# Fitting an antibody to a mixed surface on an AraC-type protein

How could one antibody cover a greasy patch while satisfying the charged and polar groups around it? That was the problem posed by a largely helical site on an AraC-type DNA-binding protein from Caulobacter sp. UNC279MFTsu5.1, where leucines and tyrosines shared the surface with arginines, histidines and a glutamate.

The target sequence: MDDNAARPVKSRPGGLAPWQERKVLHHVSEHLGRSIQIRDLAGLTGLSVGHFSRRFRGSFGLTPRAYLIRRRLEYAKTLLMQTPSHLCQIALASGFSDQSHMSRTFQAIVGSTPTRWRRERAPHPTP

The starting antibody Fv: VH: QVQLKQSGPGLVQPGGSLSITCTVSGFSLKEFDMHWVRQSPGKGLEWLGVIQRTGISLYNTPFTSRLSINKDNSKSQVFFKMNSLQSNDTAIYYCARLGGLEPDKLAYWGQGTLVTVSA VL: DIQMTQSPVILSVSPGERVSFSCRASQSILIDVHWYQQRTNGSPRLLIKYASILLSGIPSRFSGSGSGTDFTLSINSVESEDIADYYCQQRLHFPLTFGAGTKLELK

A model of the two together, with the target as the first chain:
């Protein structure tokens, strides 16, 4: 049982309390390659989704969704560089709903398609 | 009951190959990643790689050219193969489920496989 | 690769003493550190996940703390069964990496 279950939670001005941050980070790390719903993260903190999102941004500098996307893209880059796996498999392993979602998000944030990015950086040839 | 059982110890000649089978029970390989870690007196605990629940294998950089990890979900088996062993590859090799989605689940390790590379 | 530096190499203590194990990461790993115990001839055993979460079945004398780069495992009152090697592991970035370990032994 959490030590905090018996005491009032004190939030930082503009951010999540330390115990809230730890629960959220724990859940994200354990579920990164799977489905994560923002309402479930908010539930861990005892906050509404709206309040959670504002507090999360106070603590992490990003919205919860943007943070998840950035974590997932770093994992996808690792798989693109170090494996010959097909993009559809990499997308699912990285927690994206499908290859199209990963490719659009990757291009928007990284600046090139996953295929081009891999070709320029991987030590082995890929189509 | 989660169990990871590894095939027995190996004596390998320099330049030879190592194969270890990790047979799991109490959980599905479709739902959990399976890691391989070795332990030697000189290097301590060293992460070798993982086969993800989705089937992608990822290897620590020094092993990429000589390590292959595969699995058969229906047989609940993970297969570890490493080629070109030298004396510094002498170690205990572990398969492991290094944590789970459930909050109170322990990490589960196989019993280990002692591999000796004799000159 | 993220280096995990554990100190000291050996802790020699009497039963009942409080001990602390230090682990430092070469860059921030947030809270993504696990602590393992390994007794002689045994496989590693997870004690603490994500810096501070004690696994069920692990005695309450064990605790973990830290975030960012500096992490601590503590045993409030050492018992003879705690004599083992202790390892930290980061899990935020591939490749996963372990510290070199700290040996806890009796005086």
């Amino acid at each position: 049982m959490d030590d905090n279950a018996a005491r009032p939670v004190k939030s930082r001005p503009g951010g999540l309390a330390p115990w809230q941050e730890r629960k959220v980070l724990h859940h994200v790390s354990e579920h990164l390659g799977r489905s994560i719903q923002i309402r479930d993260l908010a539930g861990l903190t005892g906050l509404s989704v709206g309040h959670f999102s504002r507090r999360f941004r106070g603590s992490f500098g990003l919205t919860p969704r943007a943070y998840l996307i950035r974590r997932r893209l770093e994992y996808a880059k690792t798989l693109l560089m170090q494996t010959p796996s097909h993009l559809c498999q990499i997308a699912l392993a990285s927690g994206f709903s499908d290859q199209s979602h990963m490719s659009r998000t990757f291009q928007a944030i990284v600046g090139s398609t996953p295929t081009r990015w891999r070709r320029e950086r991987a030590p082995h040839p890929t189509p | 009951q989660v169990q990871l059982k590894q095939s027995g110890p190996g004596l390998v000649q320099p330049g030879g190959s190592l194969s270890i089978t990790c047979t799991v029970s109490g959980f599905s390989l479709k739902e959990f990643d399976m890691h391989w870690v070795r332990q030697s007196p000189g290097k301590g605990l060293e992460w070798l790689g993982v086969i993800q629940r989705t089937g992608i294998s990822l290897y620590n950089t020094p092993f990429t050219s000589r390590l292959s990890i595969n699995k058969d979900n229906s047989k609940s088996q993970v297969f570890f193969k490493m080629n070109s062993l030298q004396s510094n590859d002498t170690a205990i090799y572990y398969c492991a489920r290094l944590g789970g989605l459930e909050p109170d689940k322990l990490a589960y390790w196989g019993q280990g496989t002692l591999v000796t590379v004799s000159a | 690769d993220i280096q995990m530096t554990q100190s000291p190499v050996i802790l020699s203590v009497s039963p009942g003493e409080r001990v602390s194990f230090s682990c430092r990461a070469s860059q921030s790993i947030l809270i993504d550190v696990h602590w393992y115990q390994q007794r002689t001839n045994g496989s590693p055993r997870l004690l603490i996940k994500y810096a501070s979460i004690l696994l069920s079945g692990i005695p309450s004398r064990f605790s973990g703390s830290g975030s960012g780069t500096d992490f601590t495992l503590s045993i409030n009152s050492v018992e003879s069964e705690d004599i083992a090697d202790y390892y930290c592991q980061q899990r935020l970035h591939f490749p996963l990496t372990f510290g070199a370990g700290t040996k806890l032994e009796l005086k």

All structures and binding effects here were computed, and only experiments could confirm them. Antibody residues are marked HC (heavy chain) or LC (light chain), and unmarked residues belong to the target. Numbering runs sequentially along each chain, without an antibody scheme. Each round was built on and compared with the baseline, the best design up to that point.

## Round 1

HC p.Glu31Gln and HC p.Leu101Tyr replaced residues that had, respectively, paired with and leaned against Arg34. Alongside them, LC p.Asp32Glu lengthened a hydrogen-bond partner of Ser29, and LC p.Phe94Tyr altered a ring resting on Tyr75 and Thr78. Computed binding went down sharply, and the baseline stayed. The antibody could not be placed reliably, so the cause remained unclear.

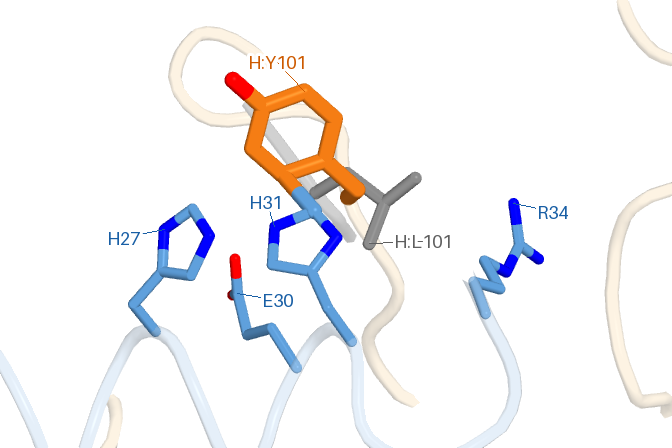
HC p.Leu101Tyr is shown near target Glu30, His31 and Arg34, with the old side chain gray, the new one orange and target residues blue. Dashes in these pictures mark polar contacts in a single prediction; the text follows the consensus of the predictions, so the two can differ.

## Round 2

LC p.Leu30Tyr put an aromatic ring where leucine had touched Leu25. The substitution was predicted to weaken binding and was dropped. Tyrosine still met Leu25, apparently adding bulk without finding a new partner. Elsewhere, target Glu30 traded its salt bridge with LC Lys49 for a hydrogen bond with LC Tyr50.

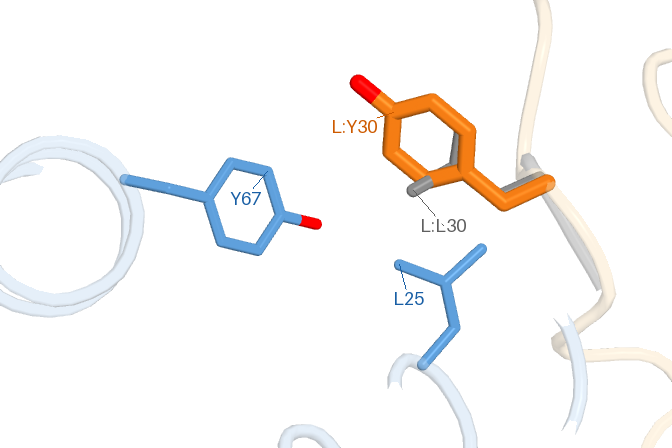
LC p.Leu30Tyr is shown beside target Leu25 and Tyr67.

## Round 3

HC p.Leu101Asp placed an acid where leucine had rested against Arg34. The result was a large predicted loss, and leucine stayed. Aspartate did form a salt bridge with Arg34, but contacts with Leu25, Ser29 and Thr78 disappeared. The local charge pair may have come at the expense of the wider fit.

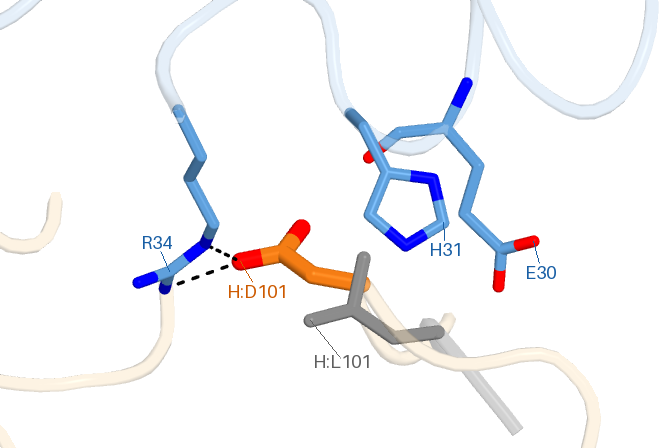
HC p.Leu101Asp is shown with target Glu30, His31 and Arg34.

## Round 4

HC p.Gln52Leu removed a hydrogen-bond partner of Tyr75, HC p.Thr54Leu changed the neighbor of Ala93, and HC p.Ile56Tyr enlarged a residue nestled among Leu79, Ser85, Gln89 and Ile90. LC p.Phe94Tyr, beside Tyr75 and Thr78, completed the set. This was a far poorer predicted binder and was discarded. Crowding was plausible, but no dependable arrangement emerged to show it.

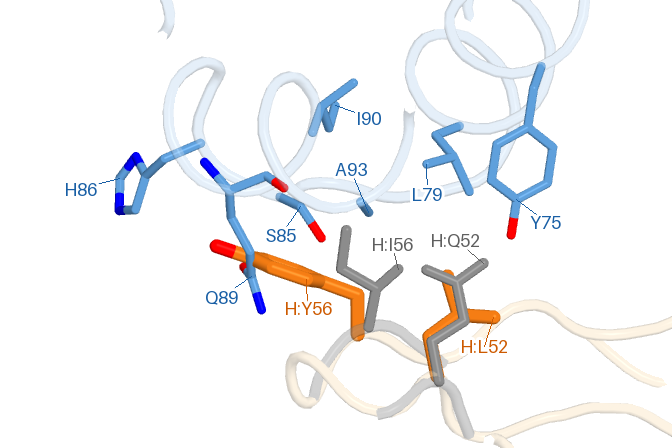
HC p.Ile56Tyr and HC p.Gln52Leu are overlaid on the baseline pose near target Tyr75, Leu79, Gln89 and Ile90.

## Round 5

HC p.Leu58Asn made a residue lying against Thr78 and Gln82 polar, while LC p.Ser52Trp enlarged one that grazed Arg22. Together they were expected to hurt binding badly, and neither was kept. Asparagine hydrogen-bonded to Gln82 and tryptophan lay against Arg22, yet the antibody shifted and LC Leu30 left Leu25. The new contacts perhaps required a less favorable seating.

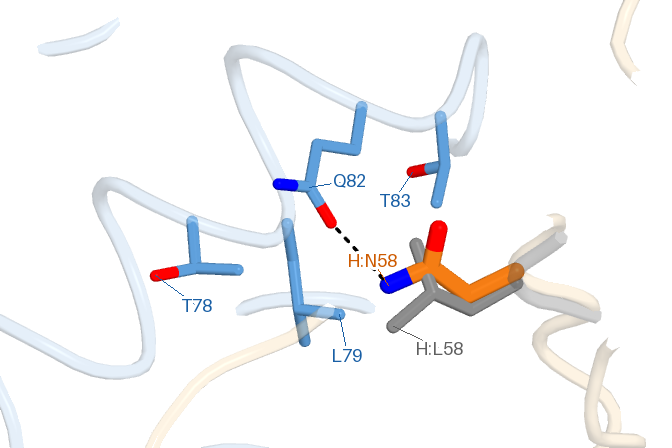
HC p.Leu58Asn is shown among target Thr78, Leu79, Gln82 and Thr83.

## Round 6

LC p.Leu30Glu exchanged the leucine touching Leu25 for an acid. Computed binding went up, and this design became the baseline. Glutamate lay against Tyr67 and hydrogen-bonded to it, suggesting that a flexible acceptor suited this spot better than leucine or tyrosine. Target Glu30 also gained hydrogen bonds with LC Tyr50 and the HC Gly100 backbone, although it lost its bridge to LC Lys49, and LC Asp32 lost its bond to Ser29.

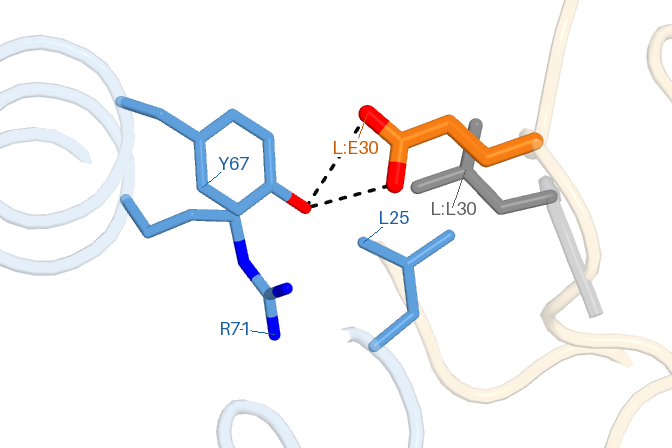
LC p.Leu30Glu is shown with target Leu25, Tyr67 and Arg71.

## Round 7

HC p.Gly100Leu added a side chain where the backbone had hydrogen-bonded to target Glu30. A predicted loss followed, so glycine remained. Leucine preserved that bond and pressed against the same glutamate, which also gained a salt bridge with LC Arg91. These added contacts did not explain the result.

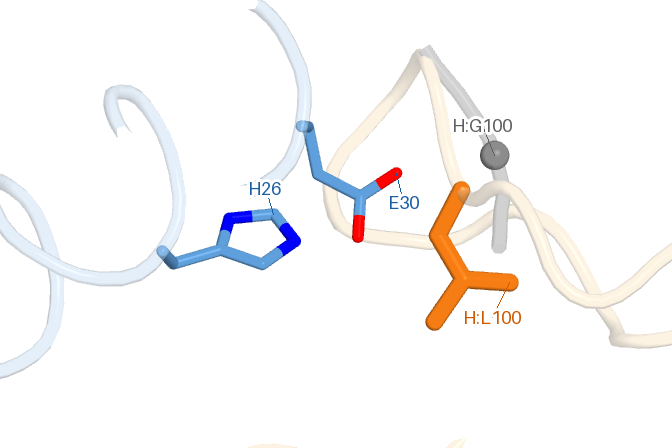
HC p.Gly100Leu is shown near target His26 and Glu30.

## Round 8

Next door, HC p.Gly99Ile replaced a glycine that had only brushed target Glu30. Computed binding was essentially unchanged, and the baseline stood. Isoleucine settled against the glutamate, which regained LC Lys49 but lost its hydrogen bonds with HC Gly100 and LC Tyr50. The exchanges may have cancelled out.

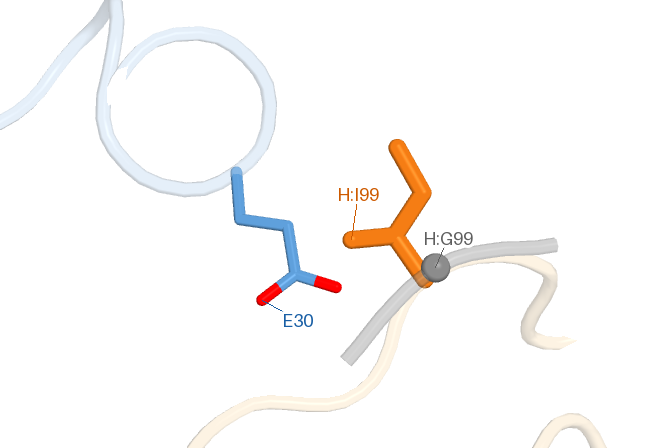
HC p.Gly99Ile is shown beside target Glu30.

## Round 9

HC p.Thr54Val swapped a hydroxyl for a methyl beside Ala93, and LC p.Leu92Phe changed a residue lying against Arg71. The pair was predicted to strengthen binding, and both entered the baseline. Valine touched Leu92 and Ala93 on the target, and its backbone hydrogen-bonded to Gln89. Phenylalanine stayed against Arg71, which now formed a salt bridge with LC Glu30. Better nonpolar fit and charge pairing probably contributed, though neither substitution was tested alone.

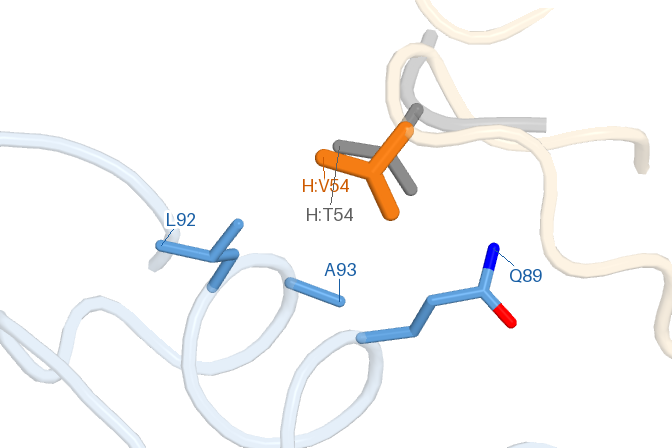
HC p.Thr54Val is shown with target Gln89, Leu92 and Ala93.

## Round 10

LC p.Ser28Phe changed a residue with no lasting target contact, and LC p.Ile31Glu charged one touching Arg22, Leu25 and His26. LC p.Tyr50His replaced the ring spanning His26, Ser29 and Glu30, and LC p.Phe94His the ring on Tyr75 and Thr78. Computed binding fell steeply, and the set was rejected. No trustworthy pose emerged, but making several packing residues more polar at once may have been costly.

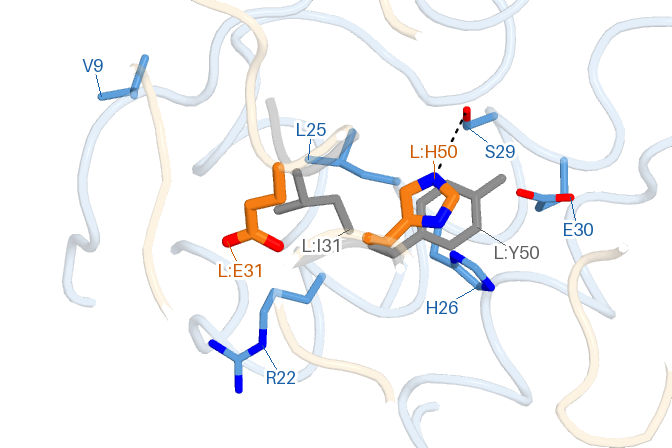
LC p.Tyr50His and LC p.Ile31Glu are shown near target Arg22, Leu25, His26, Ser29 and Glu30.

## Round 11

HC p.Gly100Leu, at the backbone link to target Glu30, was paired with LC p.Ser52Ala, at the fringe of Arg22. This made a poorer predicted binder, and the baseline held. Leucine scarcely reached the glutamate, and alanine had no stable partner. Losing the backbone bond might have mattered, although round 7 had shown a predicted loss with it intact.

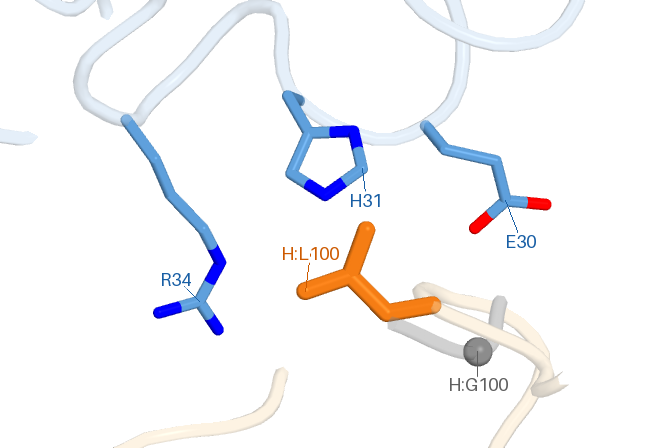
HC p.Gly100Leu is shown with target Glu30, His31 and Arg34.

## Round 12

LC p.Ile53Glu introduced an acid where isoleucine had leaned on His26. Predicted binding stayed about level, so the substitution was not adopted. Glutamate kept the contact and added a hydrogen bond to His26, whose value was possibly offset by the cost of stripping water from a carboxylate.

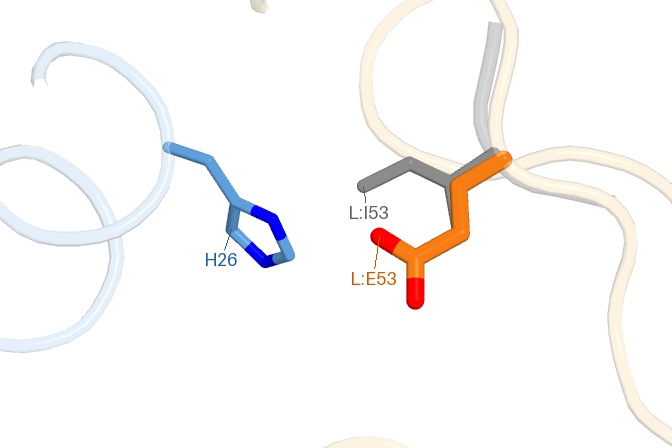
LC p.Ile53Glu is shown beside target His26.

## Round 13

HC p.Gln52Phe, HC p.Arg53His and HC p.Gly100Asn changed residues hydrogen-bonded to Tyr75, the Gly33 backbone and Glu30, respectively. LC p.Phe92Thr removed the ring against Arg71. The combination was predicted to weaken binding greatly and was set aside. The antibody moved, and although HC Phe52 reached Leu79, those hydrogen bonds and the ring's contact vanished. Their combined loss probably outweighed the new packing.

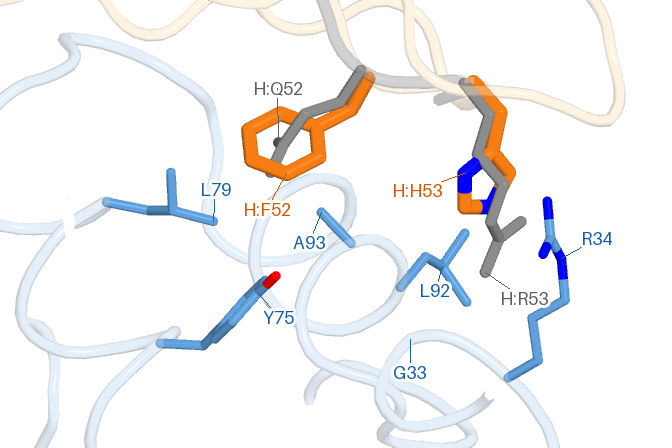
HC p.Gln52Phe and HC p.Arg53His are shown with target Gly33, Arg34, Tyr75 and Leu79.

## Round 14

HC p.Gly55Ser and HC p.Tyr59Val altered glancing contacts with Gln89 and Gln82. LC p.Glu30Leu removed the acid that touched Leu25 and engaged Tyr67 and Arg71, while LC p.Tyr50His replaced the ring bonded to target Glu30. The predicted loss was large, and nothing carried forward. Histidine hydrogen-bonded to His26 and Ser29 instead, and leucine retained only Leu25. Giving up polar links to target Tyr67, Arg71 and Glu30 was a likely cost.

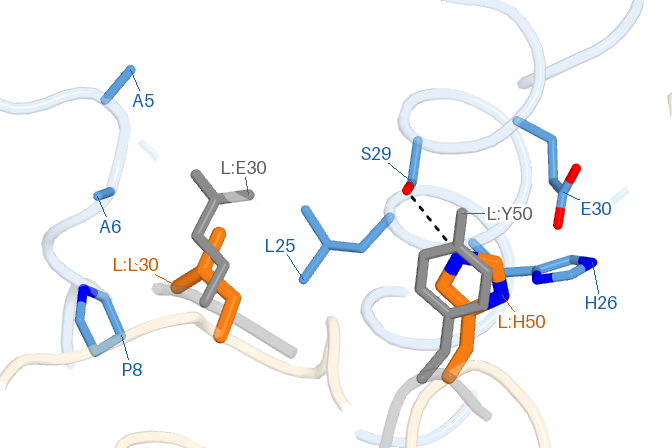
LC p.Tyr50His and LC p.Glu30Leu are shown near target Leu25, His26, Ser29 and Glu30.

## Round 15

HC p.Phe32Tyr modified a ring skimming Arg34, while HC p.Gln52Leu and HC p.Gly100Leu changed the residues bonded to target Tyr75 and Glu30. LC p.Ile53Glu again altered the neighbor of His26. Together they were expected to help binding, and all four joined the baseline.

HC Leu52 gave up the Tyr75 bond for nonpolar contact with Leu79, and HC Tyr32 remained marginal. HC Leu100 kept its backbone bond and lay against target Glu30, which paired with LC Arg91, while LC Glu53 bonded to His26. Alone on earlier baselines, HC p.Gly100Leu had lowered computed binding and LC p.Ile53Glu had been neutral, so context seemed to matter, and no single substitution could take the credit.

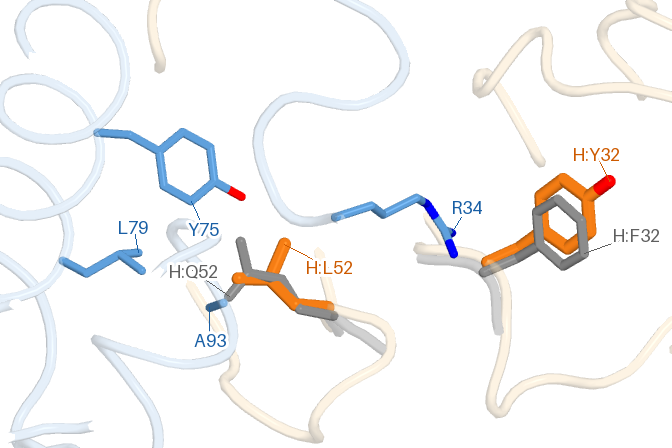
HC p.Gln52Leu and HC p.Phe32Tyr are shown with target Arg34, Tyr75 and Leu79.

## Round 16

LC p.Tyr50Phe took the hydroxyl from a ring that touched His26 and Ser29 and hydrogen-bonded to target Glu30. LC p.Arg91Phe removed that glutamate's salt-bridge partner. Computed binding dropped far below the baseline, which was retained. No reliable complex was obtained, but surrounding a carboxylate with nonpolar rings would plausibly have left its charge unsatisfied.

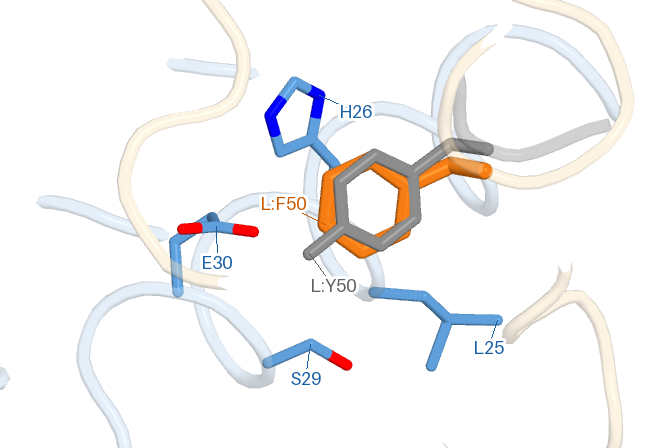
LC p.Tyr50Phe is overlaid on the baseline pose near target His26, Ser29 and Glu30.

## What the predictions favored

The best design came from round 15 and was a far better predicted binder than the start, with a confidently modelled interface. It carried HC p.Phe32Tyr, HC p.Gln52Leu, HC p.Thr54Val and HC p.Gly100Leu, together with LC p.Leu30Glu, LC p.Ile53Glu and LC p.Leu92Phe.

Its sequence: VH: QVQLKQSGPGLVQPGGSLSITCTVSGFSLKEYDMHWVRQSPGKGLEWLGVILRVGISLYNTPFTSRLSINKDNSKSQVFFKMNSLQSNDTAIYYCARLGLLEPDKLAYWGQGTLVTVSA VL: DIQMTQSPVILSVSPGERVSFSCRASQSIEIDVHWYQQRTNGSPRLLIKYASELLSGIPSRFSGSGSGTDFTLSINSVESEDIADYYCQQRFHFPLTFGAGTKLELK

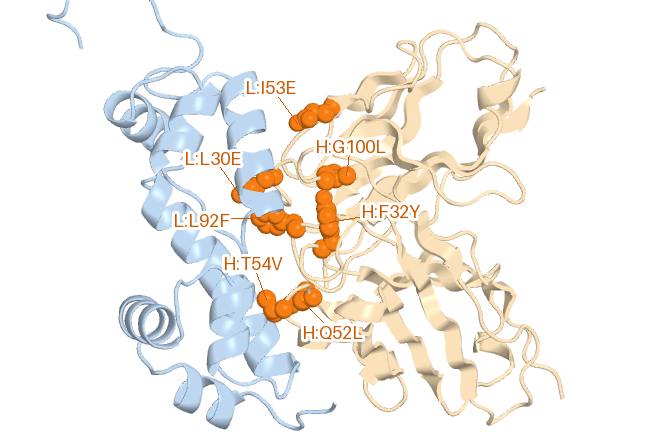
The final complex is shown with the target pale blue, the antibody pale orange and side chains that differ from the start as orange spheres.

Over the patch running from Leu79 to Ala93, the predictions favored moderately sized aliphatic side chains: HC Leu52, HC Val54, HC Ile56 and HC Leu58. Aromatic rings at LC 92 and LC 94 covered Arg71 and Tyr75, while LC Ile31 covered Arg22 and Leu25. These preferences rested on grouped substitutions, so each remained tentative.

For the polar groups, the predictions favored specific partners. The clearest was glutamate at LC 30, facing Tyr67 and Arg71. Target Glu30 was served by LC Tyr50, LC Arg91 and the backbone at HC 100, while the loop at Gly33 and Arg34 was held by HC Glu31, HC Arg53 and a nonpolar HC Leu101.

The predictions argued against tyrosine at LC 30, aspartate at HC 101, and combinations that enlarged the aliphatic cluster, made packing residues polar or stripped target Glu30 of its partners. A new salt bridge or hydrogen bond was never a guarantee of a predicted gain, and had to be weighed against what the rest of the interface gave up.